User: A phenylalanine, touched by several binder side chains at once, marks this site on cytochrome b-c1 complex subunit 7 from Kluyveromyces lactis.

The target is: MPQTFTSIAKIGDYILRTPALAKVVVPIAHQFINLSGYRKMGLRFDDLIEEENELAQTALRRLPADESYARIYRIINAHQLSLSHHLLPKDKWTKPEDDIPYLTPYLLEAEAFVKEKEELDNLEVAK

The starting minibinder, 63 residues long, is: SLEKVLRHLASGDPSADSIVDFLREIRGSPALFALFHLFPDIPFIVDNPEAGEEYLRLARRAN

Predicted structure:
């Protein structure tokens, strides 16, 4: 299984440790977020992570209850906006400081566990 | 569907329907979602040093 979230985080780390790359990539990333528009529906980026897989389900089970309720509220509200063909007024858009990658740490931990289990299984087979 | 992603970004279309279609295209492709995930994480790490350092520590641990 690919380690997609871990690999993405490592690429981000490399970019941020390379000043010439960071100088170019950071402004592009801000513009990408702004043009994508999910914040106009009151969403955080991690609200968009696909739920219908075991990795995501593992992460969601570990999410604290208050964060889980808030996540569900944001998703339901965005669904209602979509049905009514409306966006939030600008003062209610997700602020950059509130767009927290709250689910990604749990995804990274779940990927680390899967990788460790796979390495153990491979040692048993390699004999 | 990379084409649809690029069209949405280039148009700057503010409609709810266009945003939902864009998000559906991203979520339907693991490769596009991986790329799309990278861009929000970078500004967060830059703007929140303590939380950003923990995020990167978790990524390195999986190695």
């Amino acid at each position: 299984m690919p380690q997609t979230f871990t690999s993405i985080a490592k690429i981000g780390d490399y970019i941020l440790r390379t000043p010439a790359l960071a100088k170019v990539v950071v402004p592009i990333a801000h513009q990408f977020i702004n043009l994508s528009g999910y914040r106009k529906m009151g969403l955080r980026f991690d609200d968009l992570i696909e739920e219908e897989n075991e990795l995501a389900q593992t992460a969601l089970r570990r999410l604290p209850a208050d964060e889980s309720y808030a996540r569900i509220y944001r998703i339901i509200n965005a669904h209602q906006l979509s049905l009514s063909h409306h966006l939030l007024p600008k003062d209610k858009w997700t602020k950059p400081e509130d767009d927290i990658p709250y689910l990604t740490p749990y995804l990274l931990e779940a990927e680390a566990f899967v990788k460790e289990k796979e390495e153990l299984d491979n040692l048993e087979v390699a004999k | 569907s990379l084409e649809k992603v690029l069209r949405h970004l280039a148009s700057g279309d503010p409609s709810a329907d266009s945003i939902v279609d864009f998000l559906r295209e991203i979520r339907g492709s693991p490769a596009l979602f991986a790329l799309f995930h990278l861009f929000p994480d970078i500004p967060f790490i830059v703007d929140n040093p303590e939380a950003g350092e923990e995020y990167l520590r978790l990524a390195r641990r999986a190695n």

How do they meet?

Advisor: That residue, target Phe45, lies against the binder's third helix, as does target Phe32. The other three binder helices also make contact. All structures here are computed, and each change in binding is a model's estimate rather than a measurement.

User: The residues substituted are always the binder's, and the partners they touch are the target's. What does H37A+F39M do? His37 touches Phe5 and Phe45 and hydrogen-bonds to Thr104, while Phe39 touches Ala29 and Phe32.

Advisor: It ranks about level with the start, which remains the running best. Ala37 loses the hydrogen bond but touches Ile8 and Phe45, and Met39 adds Ile33. New nonpolar contacts may offset the losses.

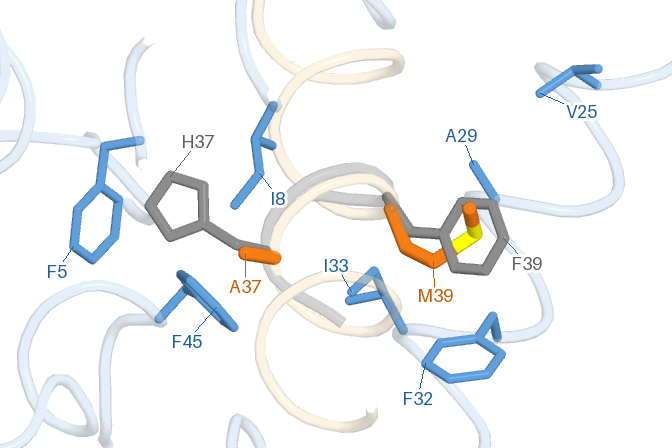
H37A+F39M is shown with old side chains gray, new ones orange, and target residues, including Phe32 and Phe45, blue. Here and below, any dashes link polar atoms that lie close in one sampled model; some don't hold up in repeat predictions, and the text doesn't count them.

User: And P43A? Pro43, in the third helix, rests against Ala29 and His30.

Advisor: This variant is predicted to bind far better and becomes the running best. Ala43 keeps His30, while binder Pro40, Ile42 and Val46 gain Phe32, Ala29 and Val26, respectively. Proline cannot donate a backbone hydrogen bond, so removing it probably lets the helix settle against the target.

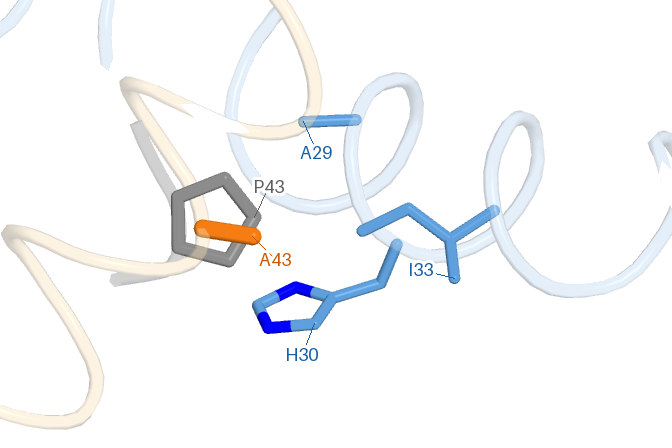
P43A is shown beside target Ala29, His30 and Ile33.

User: What about V20P+G28A+R57E? Val20, in the second helix, touches Met41 and Ser82, and the other two have no steady partner.

Advisor: It ranks better, and all three substitutions carry forward. Pro20 keeps the same partners, Ala28 and Glu57 find none, and binder Pro14 gains Leu35. These contacts do not clearly explain the gain.

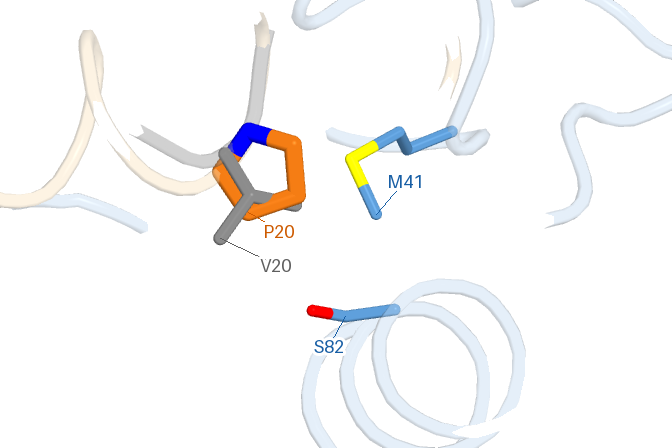
V20P is shown beside target Met41 and Ser82.

User: How does D41F+A43R+Y55V fare? Asp41 grazes Ile8 and Pro101, Ala43 grazes Ala29, His30 and Ile33, and Tyr55, in the fourth helix, lies on Pro101, Thr104 and Pro105.

Advisor: It ranks far worse. No reliable pose emerges, so the new contacts are unknown. Crowding by two larger side chains or loss of the tyrosine's packing could be responsible.

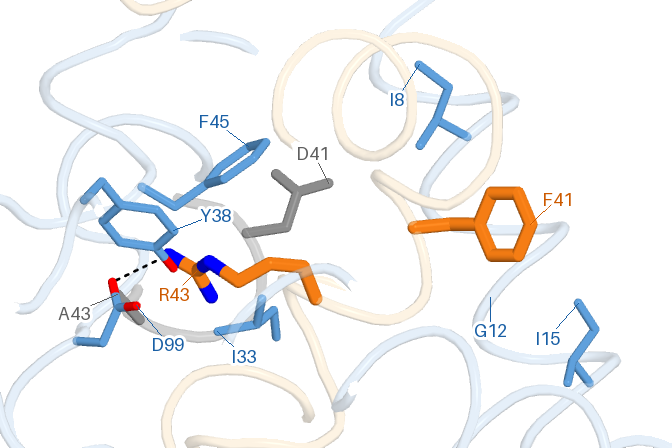
A43R and D41F are shown near target Ile8, Ile33 and Phe45, with the old binder laid onto the new pose.

User: And L9Y+H37I+D41R? Leu9, in the first helix, touches Phe32 and Leu35, His37 now hydrogen-bonds to Asp46 and Thr104, and Asp41 skims Ile8 and Pro101.

Advisor: Predicted binding is far worse. Tyr9 keeps its partners, Ile37 loses both hydrogen bonds, and Arg41 bonds to Thr104 and forms a salt bridge with Asp46. Those new polar links apparently fail to compensate, though no single culprit is isolated.

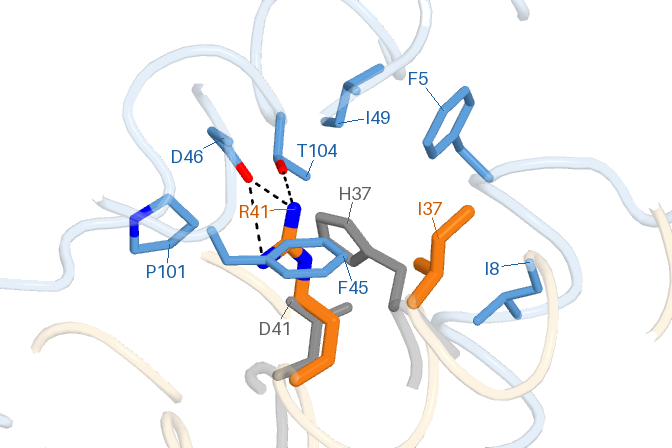
H37I and D41R are shown with target Phe45, Asp46 and Thr104.

User: What of P40H+N48T? Pro40, in the third helix, sits on Phe32 and Phe45, and loop residue Asn48 brushes Pro96 and Glu97.

Advisor: The pair ranks better and joins the running best. His40 touches Phe45 and Pro101 and hydrogen-bonds to the side chain and backbone of Asp99, while Thr48 has no lasting contact. A polar ring plausibly suits this border between nonpolar and acidic surface, although Thr48 may contribute.

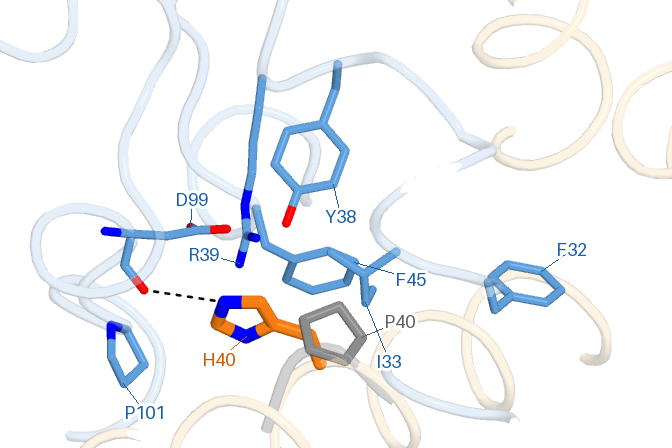
P40H is shown with target Phe45, Asp99 and Pro101.

User: How about L38N+H40L+A43N? Leu38 touches Ile8 and Ile11, His40 bonds to Asp99, and Ala43 grazes His30 and Ile33.

Advisor: This variant is predicted to bind worse. Both asparagines hydrogen-bond to the target's backbone, and Leu40 touches Ile33 and Phe45. Losing the Asp99 bonds, Leu38's nonpolar packing, or both is the likely cost.

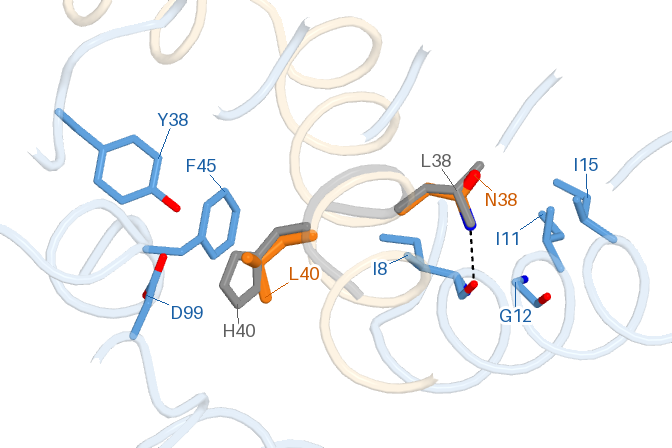
H40L and L38N are shown with target Ile8, Ile11, Phe45 and Asp99.

User: And H37T alone? His37 touches Phe5, Ile8 and Phe45 and bonds to Thr104.

Advisor: It probably ranks worse. Thr37 keeps the nonpolar partners but loses Thr104, and binder His40 loses its bond to the Asp99 backbone. The earlier alanine variant also lost Thr104 without a net cost, so that bond alone is an incomplete explanation.

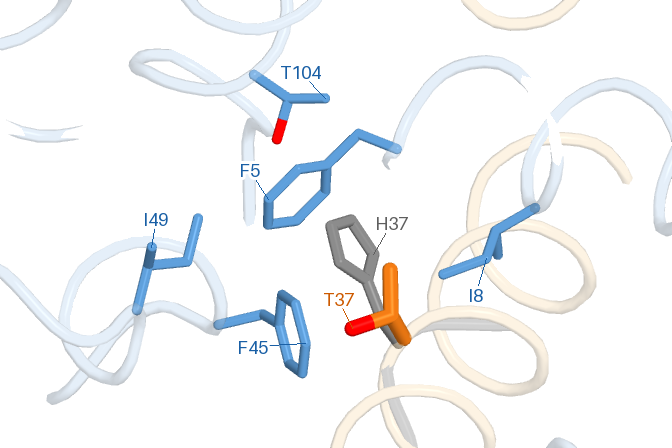
H37T is shown with target Phe5, Ile8, Phe45 and Thr104.

User: What does H40Y do, given that His40 meets Phe45, Asp99 and Pro101?

Advisor: The ranking hardly moves, so histidine stays. Tyr40 keeps those partners and adds Ile33, but bonds only to the backbone of Asp99. Another ring able to donate a hydrogen bond seems an adequate replacement.

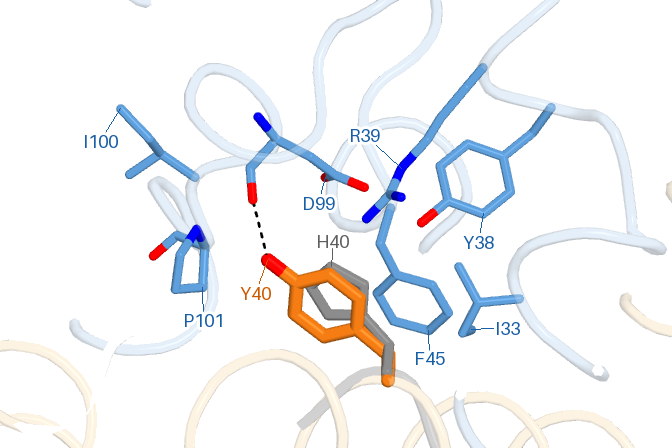
H40Y is shown with target Ile33, Phe45, Asp99 and Pro101.

User: And L23I+T48H? Leu23, in the second helix, touches Tyr38 and Leu48, and Thr48 has no regular partner.

Advisor: It ranks about the same and is not kept. Ile23 holds Leu48 but loses Tyr38, and His48 reaches Glu97. A similar nonpolar side chain may be enough at position 23.

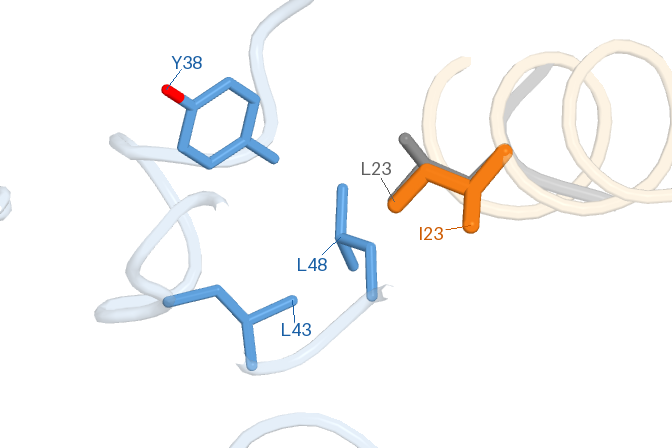
L23I is shown with target Tyr38, Leu43 and Leu48.

User: What about L23S+H40W+F44Y? Leu23 lies on Tyr38 and Leu48, His40 on Phe45, Asp99 and Pro101, and Phe44 on Pro101.

Advisor: This one ranks far worse. Ser23 loses its partners, Trp40 hydrogen-bonds to Tyr38 and Asp99, and Tyr44 keeps Pro101. Binder His37 also loses Thr104. Serine may leave a nonpolar patch uncovered, or the bulky tryptophan may displace its neighbors.

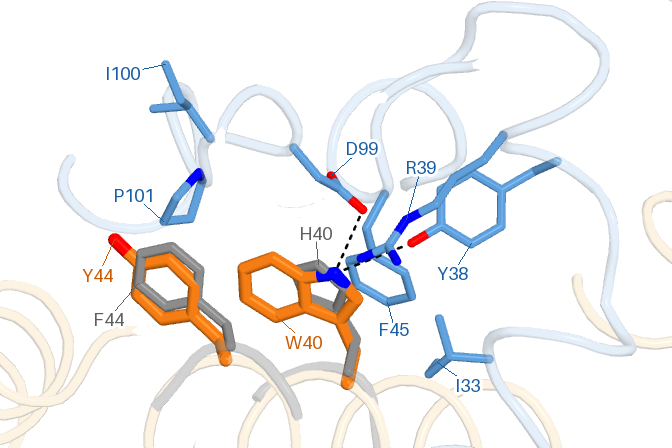
H40W and F44Y are shown with target Tyr38, Asp99 and Pro101.

User: How does R60A do? Arg60, in the fourth helix, forms a salt bridge with target Asp13 but lies near Arg17.

Advisor: Predicted binding is essentially unchanged, and arginine stays. Ala60 makes no steady contact. Removing an attraction and a repulsion together may cancel out.

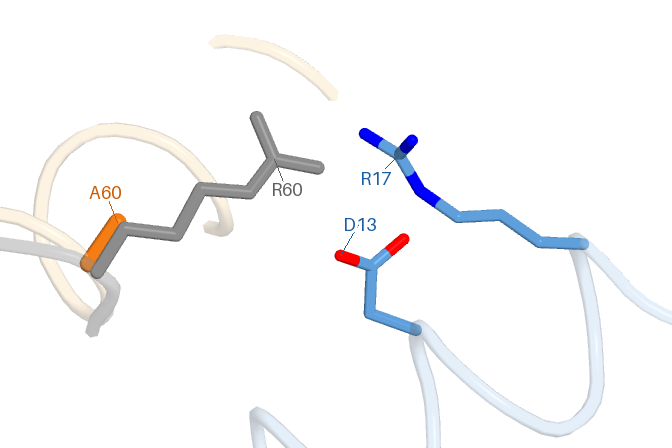
R60A is shown with target Asp13 and Arg17.

User: And H8L? His8, in the first helix, hydrogen-bonds to the backbone of Leu35.

Advisor: It ranks level with the running best, which stands. Leu8 has no persistent partner, suggesting that this hydrogen bond contributes little.

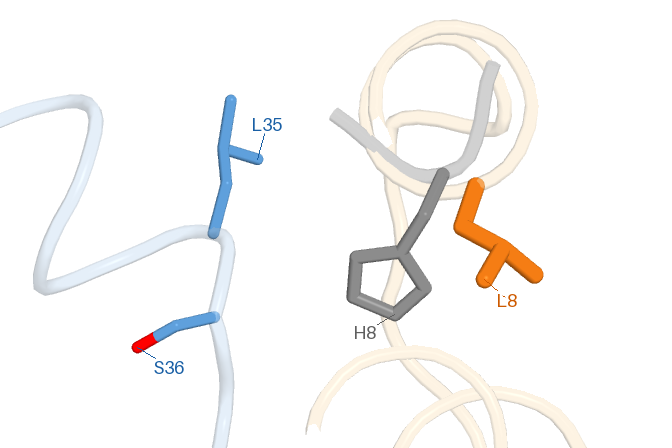
H8L is shown with target Leu35 and Ser36.

User: What of H8W+A16V+F33I? His8 bonds to Leu35, loop residue Ala16 touches His85, His86 and Leu87, and Phe33, in the third helix, covers Phe45, Leu48 and Ile49.

Advisor: It is predicted to bind far worse. Val16 keeps only Leu87, Ile33 loses its contacts, and Trp8 lands on a different patch, at Ala78, His79, Ser82 and Leu83. The binder appears to shift, perhaps from added bulk or the loss of Phe33's ring.

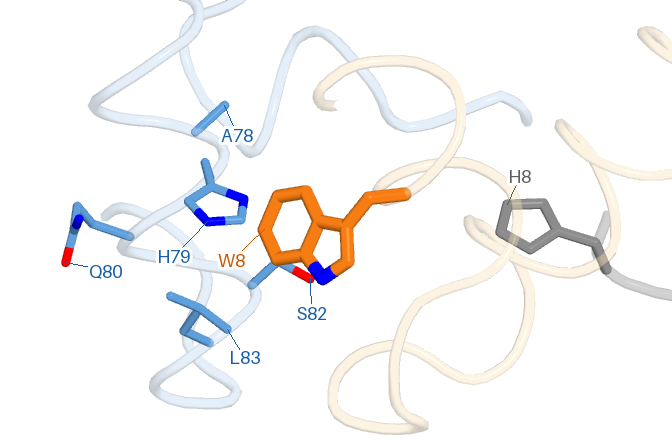
H8W is shown near target Ala78, His79, Ser82 and Leu83, with the old binder laid onto the new pose.

User: And D17N+I19M+F44V? Loop residue Asp17 bonds to His85, Ile19 touches Gly37, Lys40, Met41 and Leu87, and Phe44 touches Pro101.

Advisor: The variant ranks far worse. Asn17 keeps its bond and Val44 keeps Pro101, while Met19 trades Lys40 and Leu87 for Tyr38. Altered shape or lost charge may matter, but the contacts hardly account for so large a drop.

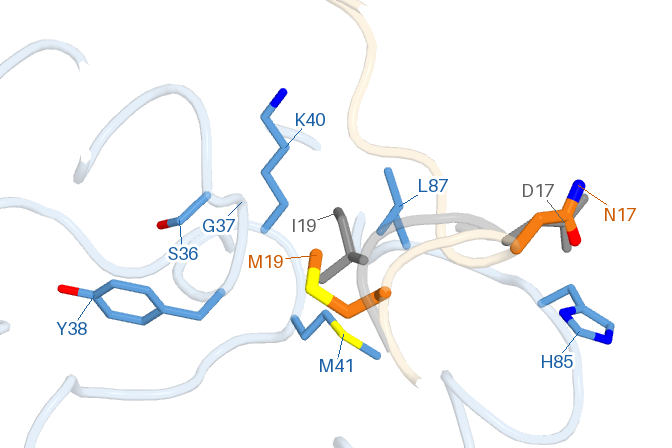
I19M and D17N are shown with target Tyr38, Met41, His85 and Leu87.

User: How about P20V+L23I+F36M? Pro20 touches Ser82, Leu23 touches Tyr38 and Leu48, and Phe36 nestles among Phe32, Ile33, Ser36, Tyr38, Phe45 and Leu48.

Advisor: It ranks much the same, so nothing carries forward. Val20 meets Met41, Ile23 keeps Leu48, and Met36 retains Ile33 and the aromatic partners. Flexible, nonpolar methionine probably fills much of the ring's space.

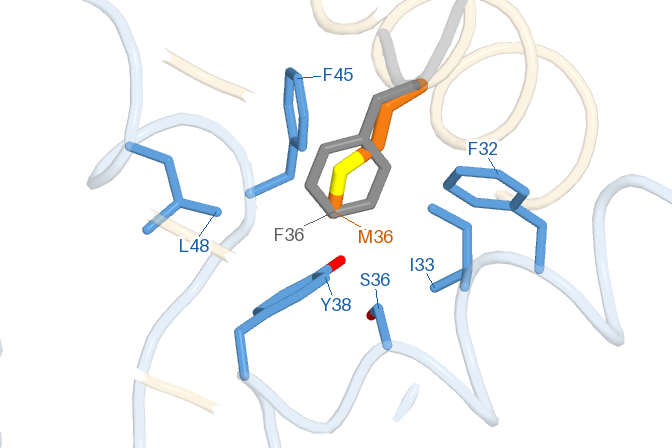
F36M is shown with target Phe32, Ile33, Tyr38 and Phe45.

User: What does A43H do? Ala43 only brushes His30 and Ile33.

Advisor: There is no clear change in rank, and alanine stays. His43 touches Ile33 and hydrogen-bonds to Arg39. This supports the idea that the earlier gain here comes from removing proline more than from alanine's small size.

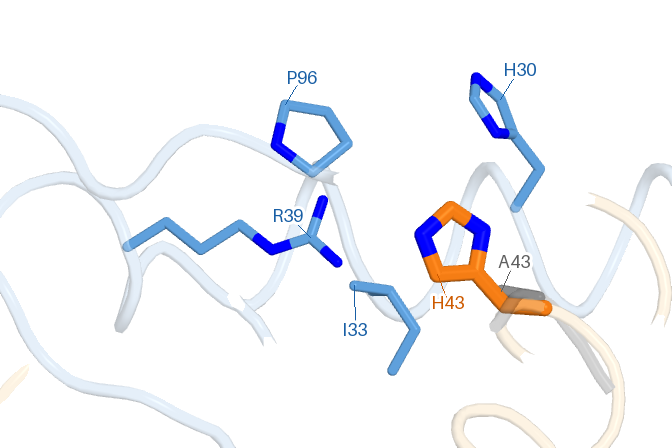
A43H is shown with target His30, Ile33 and Arg39.

User: And P20V+L23I+A28R? Pro20 meets Ser82, Leu23 meets Tyr38 and Leu48, and Ala28 has no steady partner.

Advisor: It is predicted to bind about as well as the running best, which stays. Val20 touches Met41, Ile23 touches Leu48, and Arg28 finds no partner. The second helix seems to tolerate these substitutions.

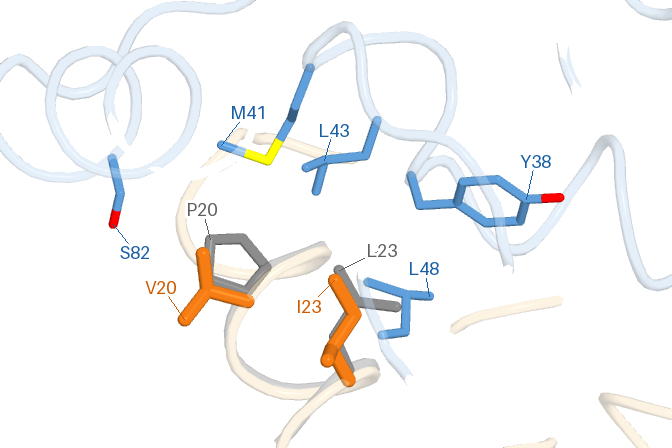
L23I and P20V are shown with target Tyr38, Met41, Leu48 and Ser82.

User: Which design is best overall?

Advisor: The one carrying V20P+G28A+P40H+P43A+N48T+R57E, which ranks far better than the start and has a confidently predicted interface.

Its sequence is: SLEKVLRHLASGDPSADSIPDFLREIRASPALFALFHLFHDIAFIVDTPEAGEEYLELARRAN

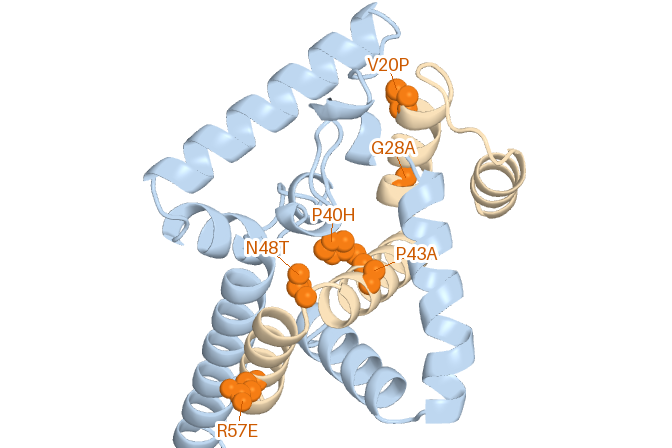
The final complex is shown with the target pale blue, the binder pale orange, and side chains that differ from the start as orange spheres.

User: What does this target want from a binder?

Advisor: The predictions favor a nonpolar third helix, with binder Phe33, Phe36, Leu38, Phe39 and Ile42 covering the surface around target Ile8, Ala29, Phe32 and Phe45. Binder Ile19 and a leucine or isoleucine at 23 extend that packing. At the polar border, they favor histidine at 37, near target Thr104, and histidine or tyrosine at 40, bonding to target Asp99. The polar contacts of binder positions 8 and 60 appear dispensable.

The clearest thing to avoid is proline at binder position 43. The predictions also disfavor variants that make 23 or 38 polar, put bulky residues at 41, or remove the rings at 33, 44 or 55, although each of those warnings rests on combined substitutions.